# Fitting a helical minibinder to an Arcobacter arsenate reductase

How can one small protein complement a surface that mixes charged side chains with exposed hydrocarbon? That is the problem posed by this site on an Arcobacter protein of the arsenate reductase family, where lysines, arginine and aspartates lie alongside leucines and phenylalanines. Every structure and binding outcome here is computed, and none is measured.

Target sequence: MIPVIFYEKVGCVNNTKQKKRLKDFGFNVISTDLLKTNFSKNQLLNFFENKSIKECINPNAPLVKNKEIDLDNTSDEELLNLMISNPILIKRPLITIGTNKFCGFDLNKILDFKLRELR

Starting binder, 70 residues: MYSPETKRDMRRLIRILKREEIIDRMIVQYREAGGPDAPERIRRLQKKLERLEEEFDRIMKRILRRLANQ

Backbone model:
Amino acid sequence: MIPVIFYEKVGCVNNTKQKKRLKDFGFNVISTDLLKTNFSKNQLLNFFENKSIKECINPNAPLVKNKEIDLDNTSDEELLNLMISNPILIKRPLITIGTNKFCGFDLNKILDFKLRELR
Amino acid sequence: MYSPETKRDMRRLIRILKREEIIDRMIVQYREAGGPDAPERIRRLQKKLERLEEEFDRIMKRILRRLANQ
């Protein structure tokens, strides 16, 4: 059984649903509170893979919804610093399956890992 | 490589996830704005979410059965 580390916001309805779906897929899910995790920039970049920093922003975070952050005029380095200081800005969930890390509930990747396990 | 049927099912699951995100945002918006109609609109949206969750579960079970029979 492949272990999964699932970085969530505690009490988030969507993360709870996603975690249940991972368990239903047969994964061993270990959940961690994203808001209490101290990431380095390099650790976060590993989750973002080839995605831009903007693609990994939580669009529902208050600073984004209230337009307190000007995404068009904020550099990637500045956004990354903001994410480290304000983890609510990070798109959820962050997922580790084995050595693979990714941002968002990427169903294609999740099913591909399950297929490899069943072979 | 997934069968054409499995690829279709996976695309449907992805569409369900996107629809769930939209509905969740609408529910938050109604809760924040309030008003006399908000409770009923939220209830209807929650029912739509329940139906999407049931469809997701059915399709996921179908995919897993197909993969297990390979």
């Amino acid at each position: 059984m492949i272990p999964v580390i699932f970085y969530e916001k505690v009490g988030c309805v969507n993360n709870t649903k996603q975690k249940k779906r991972l368990k239903d897929f047969g994964f061993n899910v270990i959940s961690t509170d994203l808001l209490k995790t101290n990431f380095s920039k390099n650790q976060l970049l590993n989750f973002f893979e080839n995605k831009s920093i903007k693609e990994c922003i939580n669009p529902n975070a208050p600073l984004v919804k209230n337009k307190e952050i000007d995404l068009d005029n904020t550099s990637d380095e500045e956004l990354l610093n903001l994410m480290i200081s304000n983890p609510i800005l990070i798109k959820r969930p962050l997922i580790t399956i084995g050595t693979n890390k990714f941002c968002g509930f990427d169903l294609n990747k999740i099913l591909d890992f399950k297929l490899r396990e069943l072979r | 490589m997934y069968s054409p049927e499995t690829k279709r099912d996976m695309r449907r699951l992805i569409r369900i996830l996107k629809r769930e995100e939209i509905i969740d945002r609408m529910i938050v918006q109604y809760r924040e704005a309030g008003g006399p109609d908000a409770p009923e609109r939220i209830r209807r949206l929650q029912k739509k979410l329940e139906r999407l969750e049931e469809e997701f579960d059915r399709i996921m079970k179908r995919i897993l059965r197909r993969l297990a029979n390979q």

Each mutant is compared with the parent, the best design up to that point. All substitutions are in the binder.

## The nonpolar contacts

Binder F56, on helix 2, rests against target R21 and F25. Is F to W at position 56 predicted to be affinity-enhancing, affinity-reducing or affinity-neutral?

Prediction: Strongly affinity-reducing. The mutant has no reliable modelled pose, and the larger ring may not fit this space.

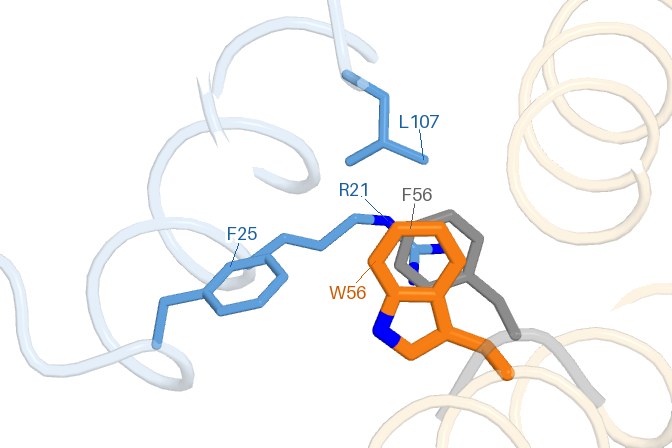
F to W at position 56 beside target R21, F25 and L107, with the old side chain gray, the new one orange and target residues blue. Only one of the repeated predictions is pictured each time, with dashes for its possible hydrogen bonds; only those that persist from model to model count as bonds in the text.

Binder Y2, in the N-terminal loop, hydrogen-bonds to the backbone of target D112 and touches L115. Binder M10, on helix 1, contacts target N108 and L111. Do Y to W at position 2 and M to E at position 10 together give a stronger predicted binder, a weaker one or no change?

Prediction: A much weaker binder, with no dependable pose. A charge against target L111 could be costly, but neither substitution can be blamed alone.

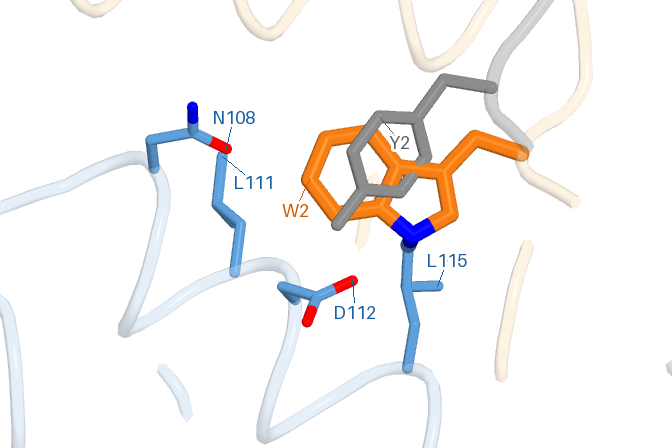
Y to W at position 2, with target N108, L111, D112 and L115.

Binder L17, on helix 1, lies against target F105. After L to D at position 17, how well is the design expected to bind?

Prediction: Probably less well. Aspartate pairs with target R21 and touches L107, but leaves F105, while neighbouring helix 1 contacts shift. The salt bridge apparently cannot repay the lost nonpolar packing.

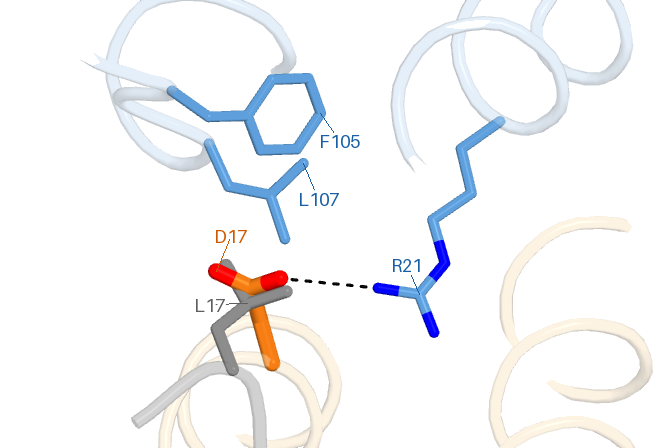
L to D at position 17, with target R21, F105 and L107.

## Around target N14 and K17

Binder D24, on helix 1, hydrogen-bonds to target N14. What does D to Q at position 24 do to predicted affinity?

Prediction: It lowers it sharply, and no trustworthy pose emerges. This parent may depend on the aspartate's hydrogen bond or charge. The starting design remains the parent.

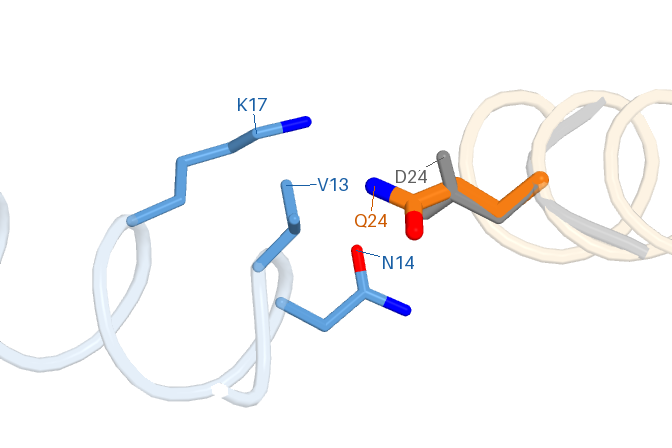
D to Q at position 24, overlaid on the parent's pose, with target V13, N14 and K17.

Binder K18, on helix 1, has no lasting target contact. In your view, does K to E at position 18 push predicted affinity up or down?

Prediction: Neither, it seems. Glutamate also finds no partner, which probably explains why the charge reversal is tolerated despite some reshuffled contacts elsewhere. The parent stays.

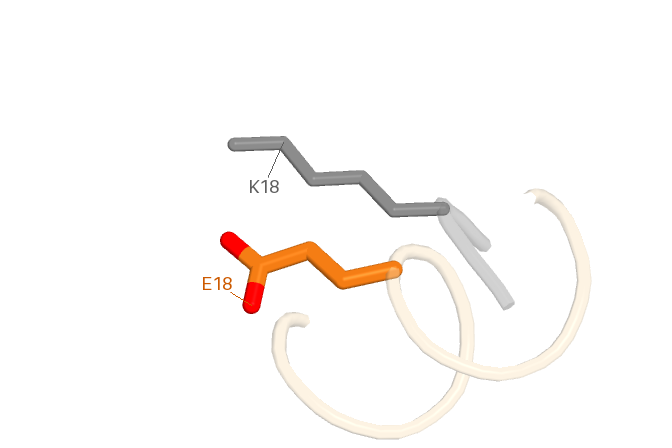
K to E at position 18, with no target residue near enough to draw.

Binder L49, on helix 2, only grazes target K17. How would you categorise the predicted effect of L to D at position 49 on affinity?

Prediction: Affinity-enhancing. Binder D49 forms a salt bridge with target K17, while binder E53 loses its contacts with that lysine. An acid here is plausibly the better-placed partner. This mutant becomes the parent.

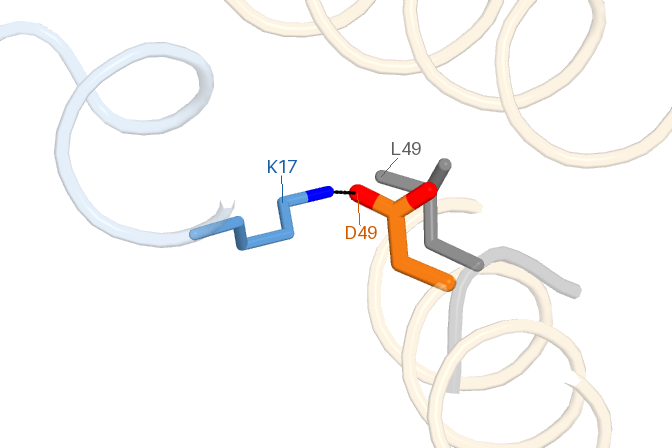
L to D at position 49, with target K17.

## The N-terminal loop and helix 2

Binder Y2 now hydrogen-bonds to both the backbone and side chain of target D112. Where does Y to F at position 2 belong: stronger predicted binder, weaker or no change?

Prediction: No real change. Phenylalanine lacks the hydroxyl and instead lies against target L111, D112 and L115, suggesting that the hydrogen bonds are dispensable. The parent keeps tyrosine.

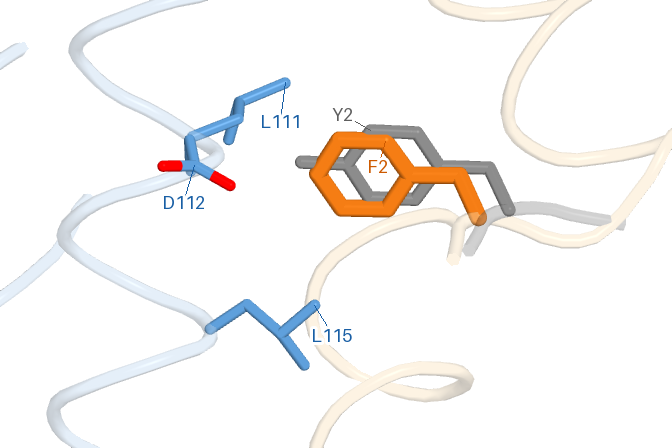
Y to F at position 2, with target L111, D112 and L115.

Binder D57, on helix 2, forms a salt bridge with target K20 but sits near the like-charged target D24. After D to N at position 57, how well is the design expected to bind?

Prediction: Probably far less well. Asparagine holds no steady contact. Since it is similar in size but neutral, the attraction to target K20 appears to outweigh any repulsion.

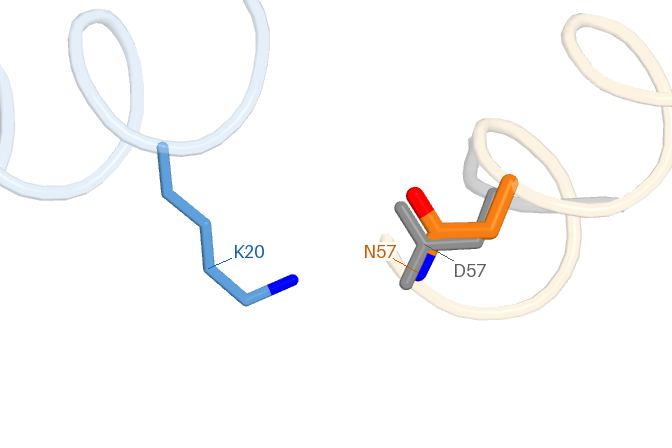
D to N at position 57, with target K20.

Binder Y2 still bonds to target D112, and binder A68, on helix 2, brushes target L118. What do Y to A at position 2 and A to F at position 68 do to predicted affinity?

Prediction: Nothing meaningful. Neither new residue keeps a target contact, although binder M10 and F56 both reach target L107. The chain ends seem to contribute little, unless the effects offset each other. Neither substitution is kept.

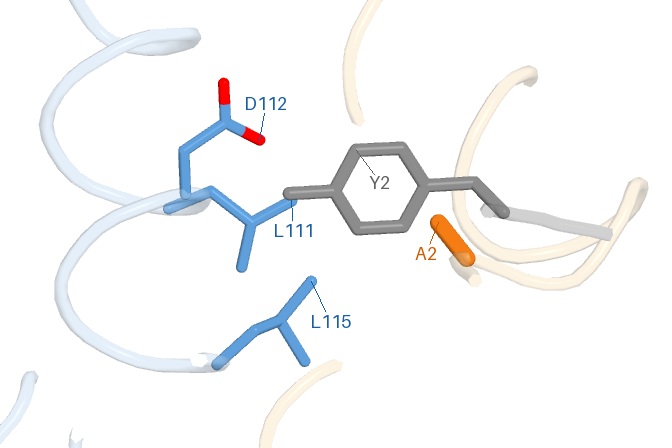
Y to A at position 2, with target L111, D112 and L115.

## The polar stretch of helix 1

In the parent carrying D49, binder D24 forms a salt bridge with target K17. Would you expect D to Q at position 24 to push affinity up or down here?

Prediction: Up. Glutamine settles against target V13 and N14, binder E20 gains a backbone hydrogen bond with target N14, and binder E53 again touches target K17. The same substitution fared far worse before D49 was present, so perhaps that acid's pairing with the lysine frees position 24 for another role. This mutant becomes the parent.

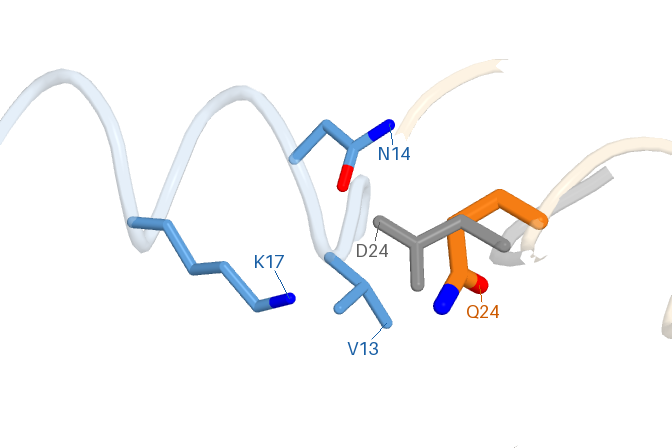
D to Q at position 24, with target V13, N14 and K17.

Binder M1, in the loop, skims target L115. Binder E20 has its backbone hydrogen bond with target N14 and salt bridges with target K17 and R21. Are M to H at position 1 and E to Q at position 20 together predicted to enhance affinity, reduce it or leave it alone?

Prediction: Strongly affinity-reducing, with no reliable pose. Position 20 has more contacts to lose, but this mutant cannot separate the two effects.

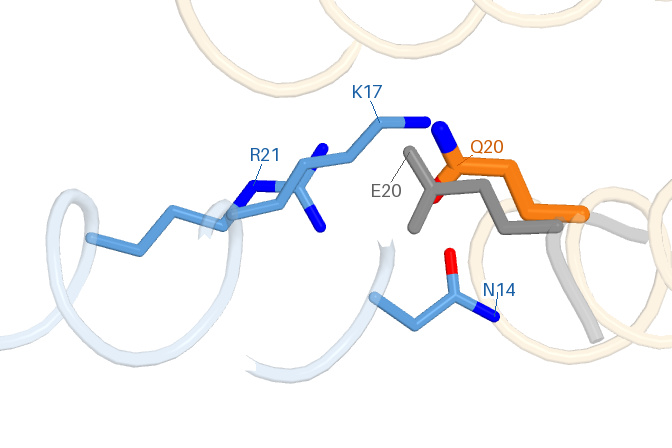
E to Q at position 20, overlaid on the parent's pose, with target N14, K17 and R21.

With binder E20 making those same contacts, does E to Q at position 20 alone give a stronger predicted binder, a weaker one or no change?

Prediction: A much weaker binder, again without a dependable pose. This substitution is enough by itself, probably because a neutral amide cannot balance two positive target residues.

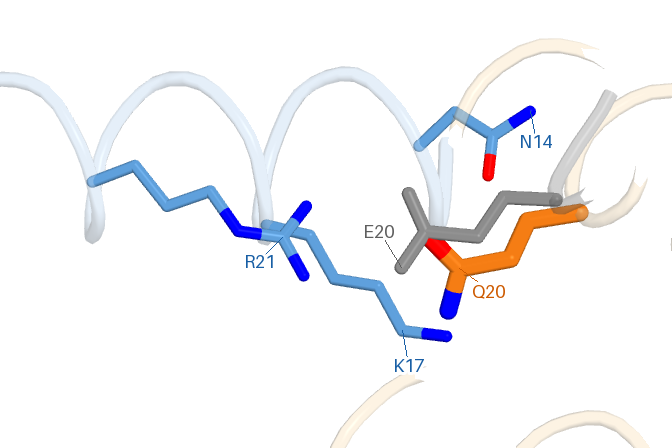
E to Q at position 20, with target N14, K17 and R21.

## Helix 2 and the charged patches

Binder D49 pairs with target K17, and binder L64, on helix 2, contacts target F25. After D to E at position 49 and L to M at position 64, how well is the design expected to bind?

Prediction: Probably far less well. Glutamate keeps the salt bridge, but methionine leaves target F25 for K114. Binder E20 loses its bond with target N14, E53 its contact with target K17, and D57 its bridge to target K20. Either substitution might have nudged the binder out of position.

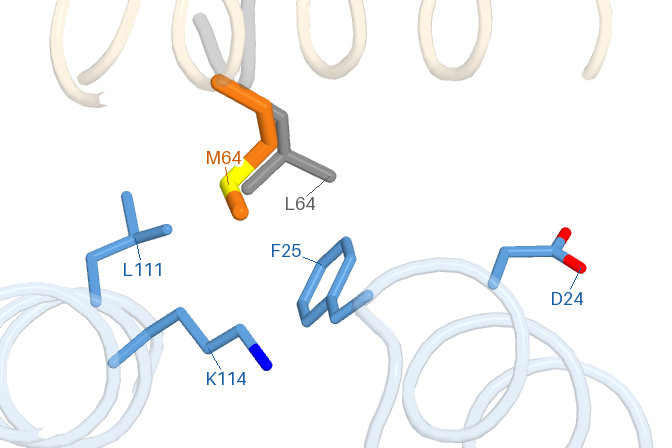
L to M at position 64, with target D24, F25, L111 and K114.

Binder L67, late in helix 2, lightly touches target L115 and L118. What does L to M at position 67 do to predicted affinity?

Prediction: It holds steady. Methionine packs against target L111, L115 and L118, and the contacts do not explain why this brings no gain. The parent keeps leucine.

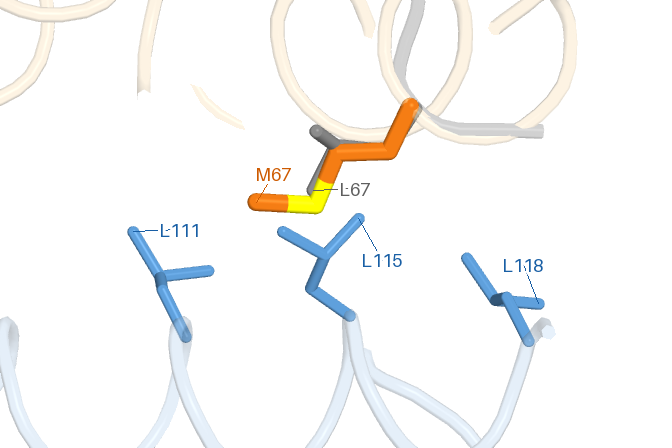
L to M at position 67, with target L111, L115 and L118.

Binder Q29, on helix 1, has no lasting target contact, while binder M60, on helix 2, rests on target F25. Do Q to D at position 29 and M to G at position 60 push predicted affinity up or down?

Prediction: Up. Aspartate forms a salt bridge with target K65. Glycine hardly reaches target F25, but binder F56 regains contact with that ring. The new charge pair, the freed space or both may help. Both substitutions pass into the new parent.

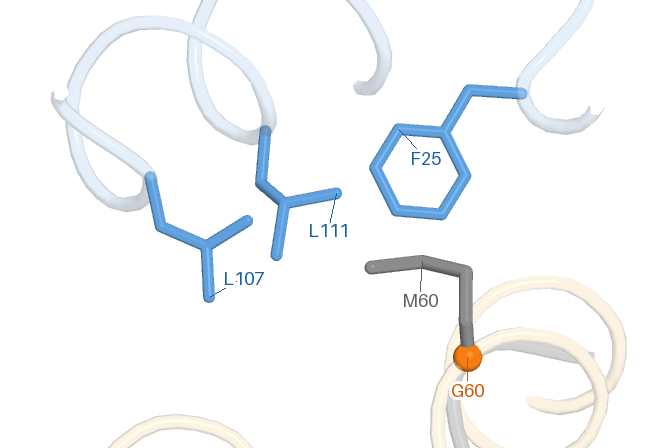
M to G at position 60, with target F25, L107 and L111.

In this parent, binder E20 still engages target N14, K17 and R21. How would you categorise the predicted effect of E to Q at position 20 on affinity now?

Prediction: Strongly affinity-reducing. Glutamine keeps only a hydrogen bond to target R21, and binder E53 picks up a salt bridge with that arginine. These apparently cannot replace the charge at position 20, and the parent stands.

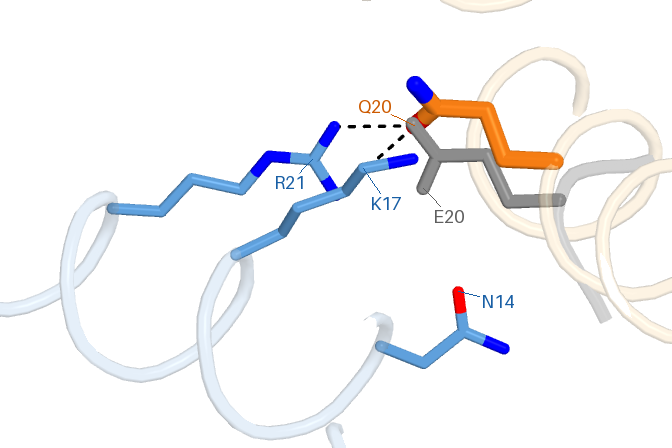
E to Q at position 20, with target N14, K17 and R21.

## What the site asks of a binder

The best design carries D to Q at position 24, Q to D at position 29, L to D at position 49 and M to G at position 60. It is predicted to bind far better than the starting design, with a confidently modelled interface.

Final binder: MYSPETKRDMRRLIRILKREEIIQRMIVDYREAGGPDAPERIRRLQKKDERLEEEFDRIGKRILRRLANQ

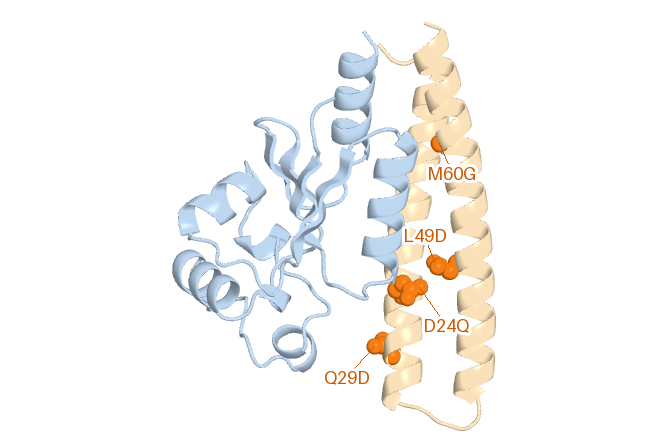
The final complex, with the target pale blue, the binder pale orange and side chains that differ from the start as orange spheres.

The predictions favor acids facing the target's positive residues: binder E20 for K17 and R21, D49 for K17, and D57 for K20. Binder D29 and E32 also pair with target K65, although D29 is tested only alongside G60. Glutamine at position 24 suits target V13 and N14, but only with D49 present.

They also favor retaining the nonpolar contacts: binder L17 on target F105, and F56 on target R21 and F25. With less direct evidence, binder L64 covers target F25, while M10, L13, I14 and I63 cover target L107 and L111. Binder positions 2, 18, 67 and 68 appear more forgiving.

The changes to avoid, on these predictions, are neutralising position 20 or 57, putting aspartate at 17, enlarging 56 to tryptophan, and combining W2 with E10 or E49 with M64.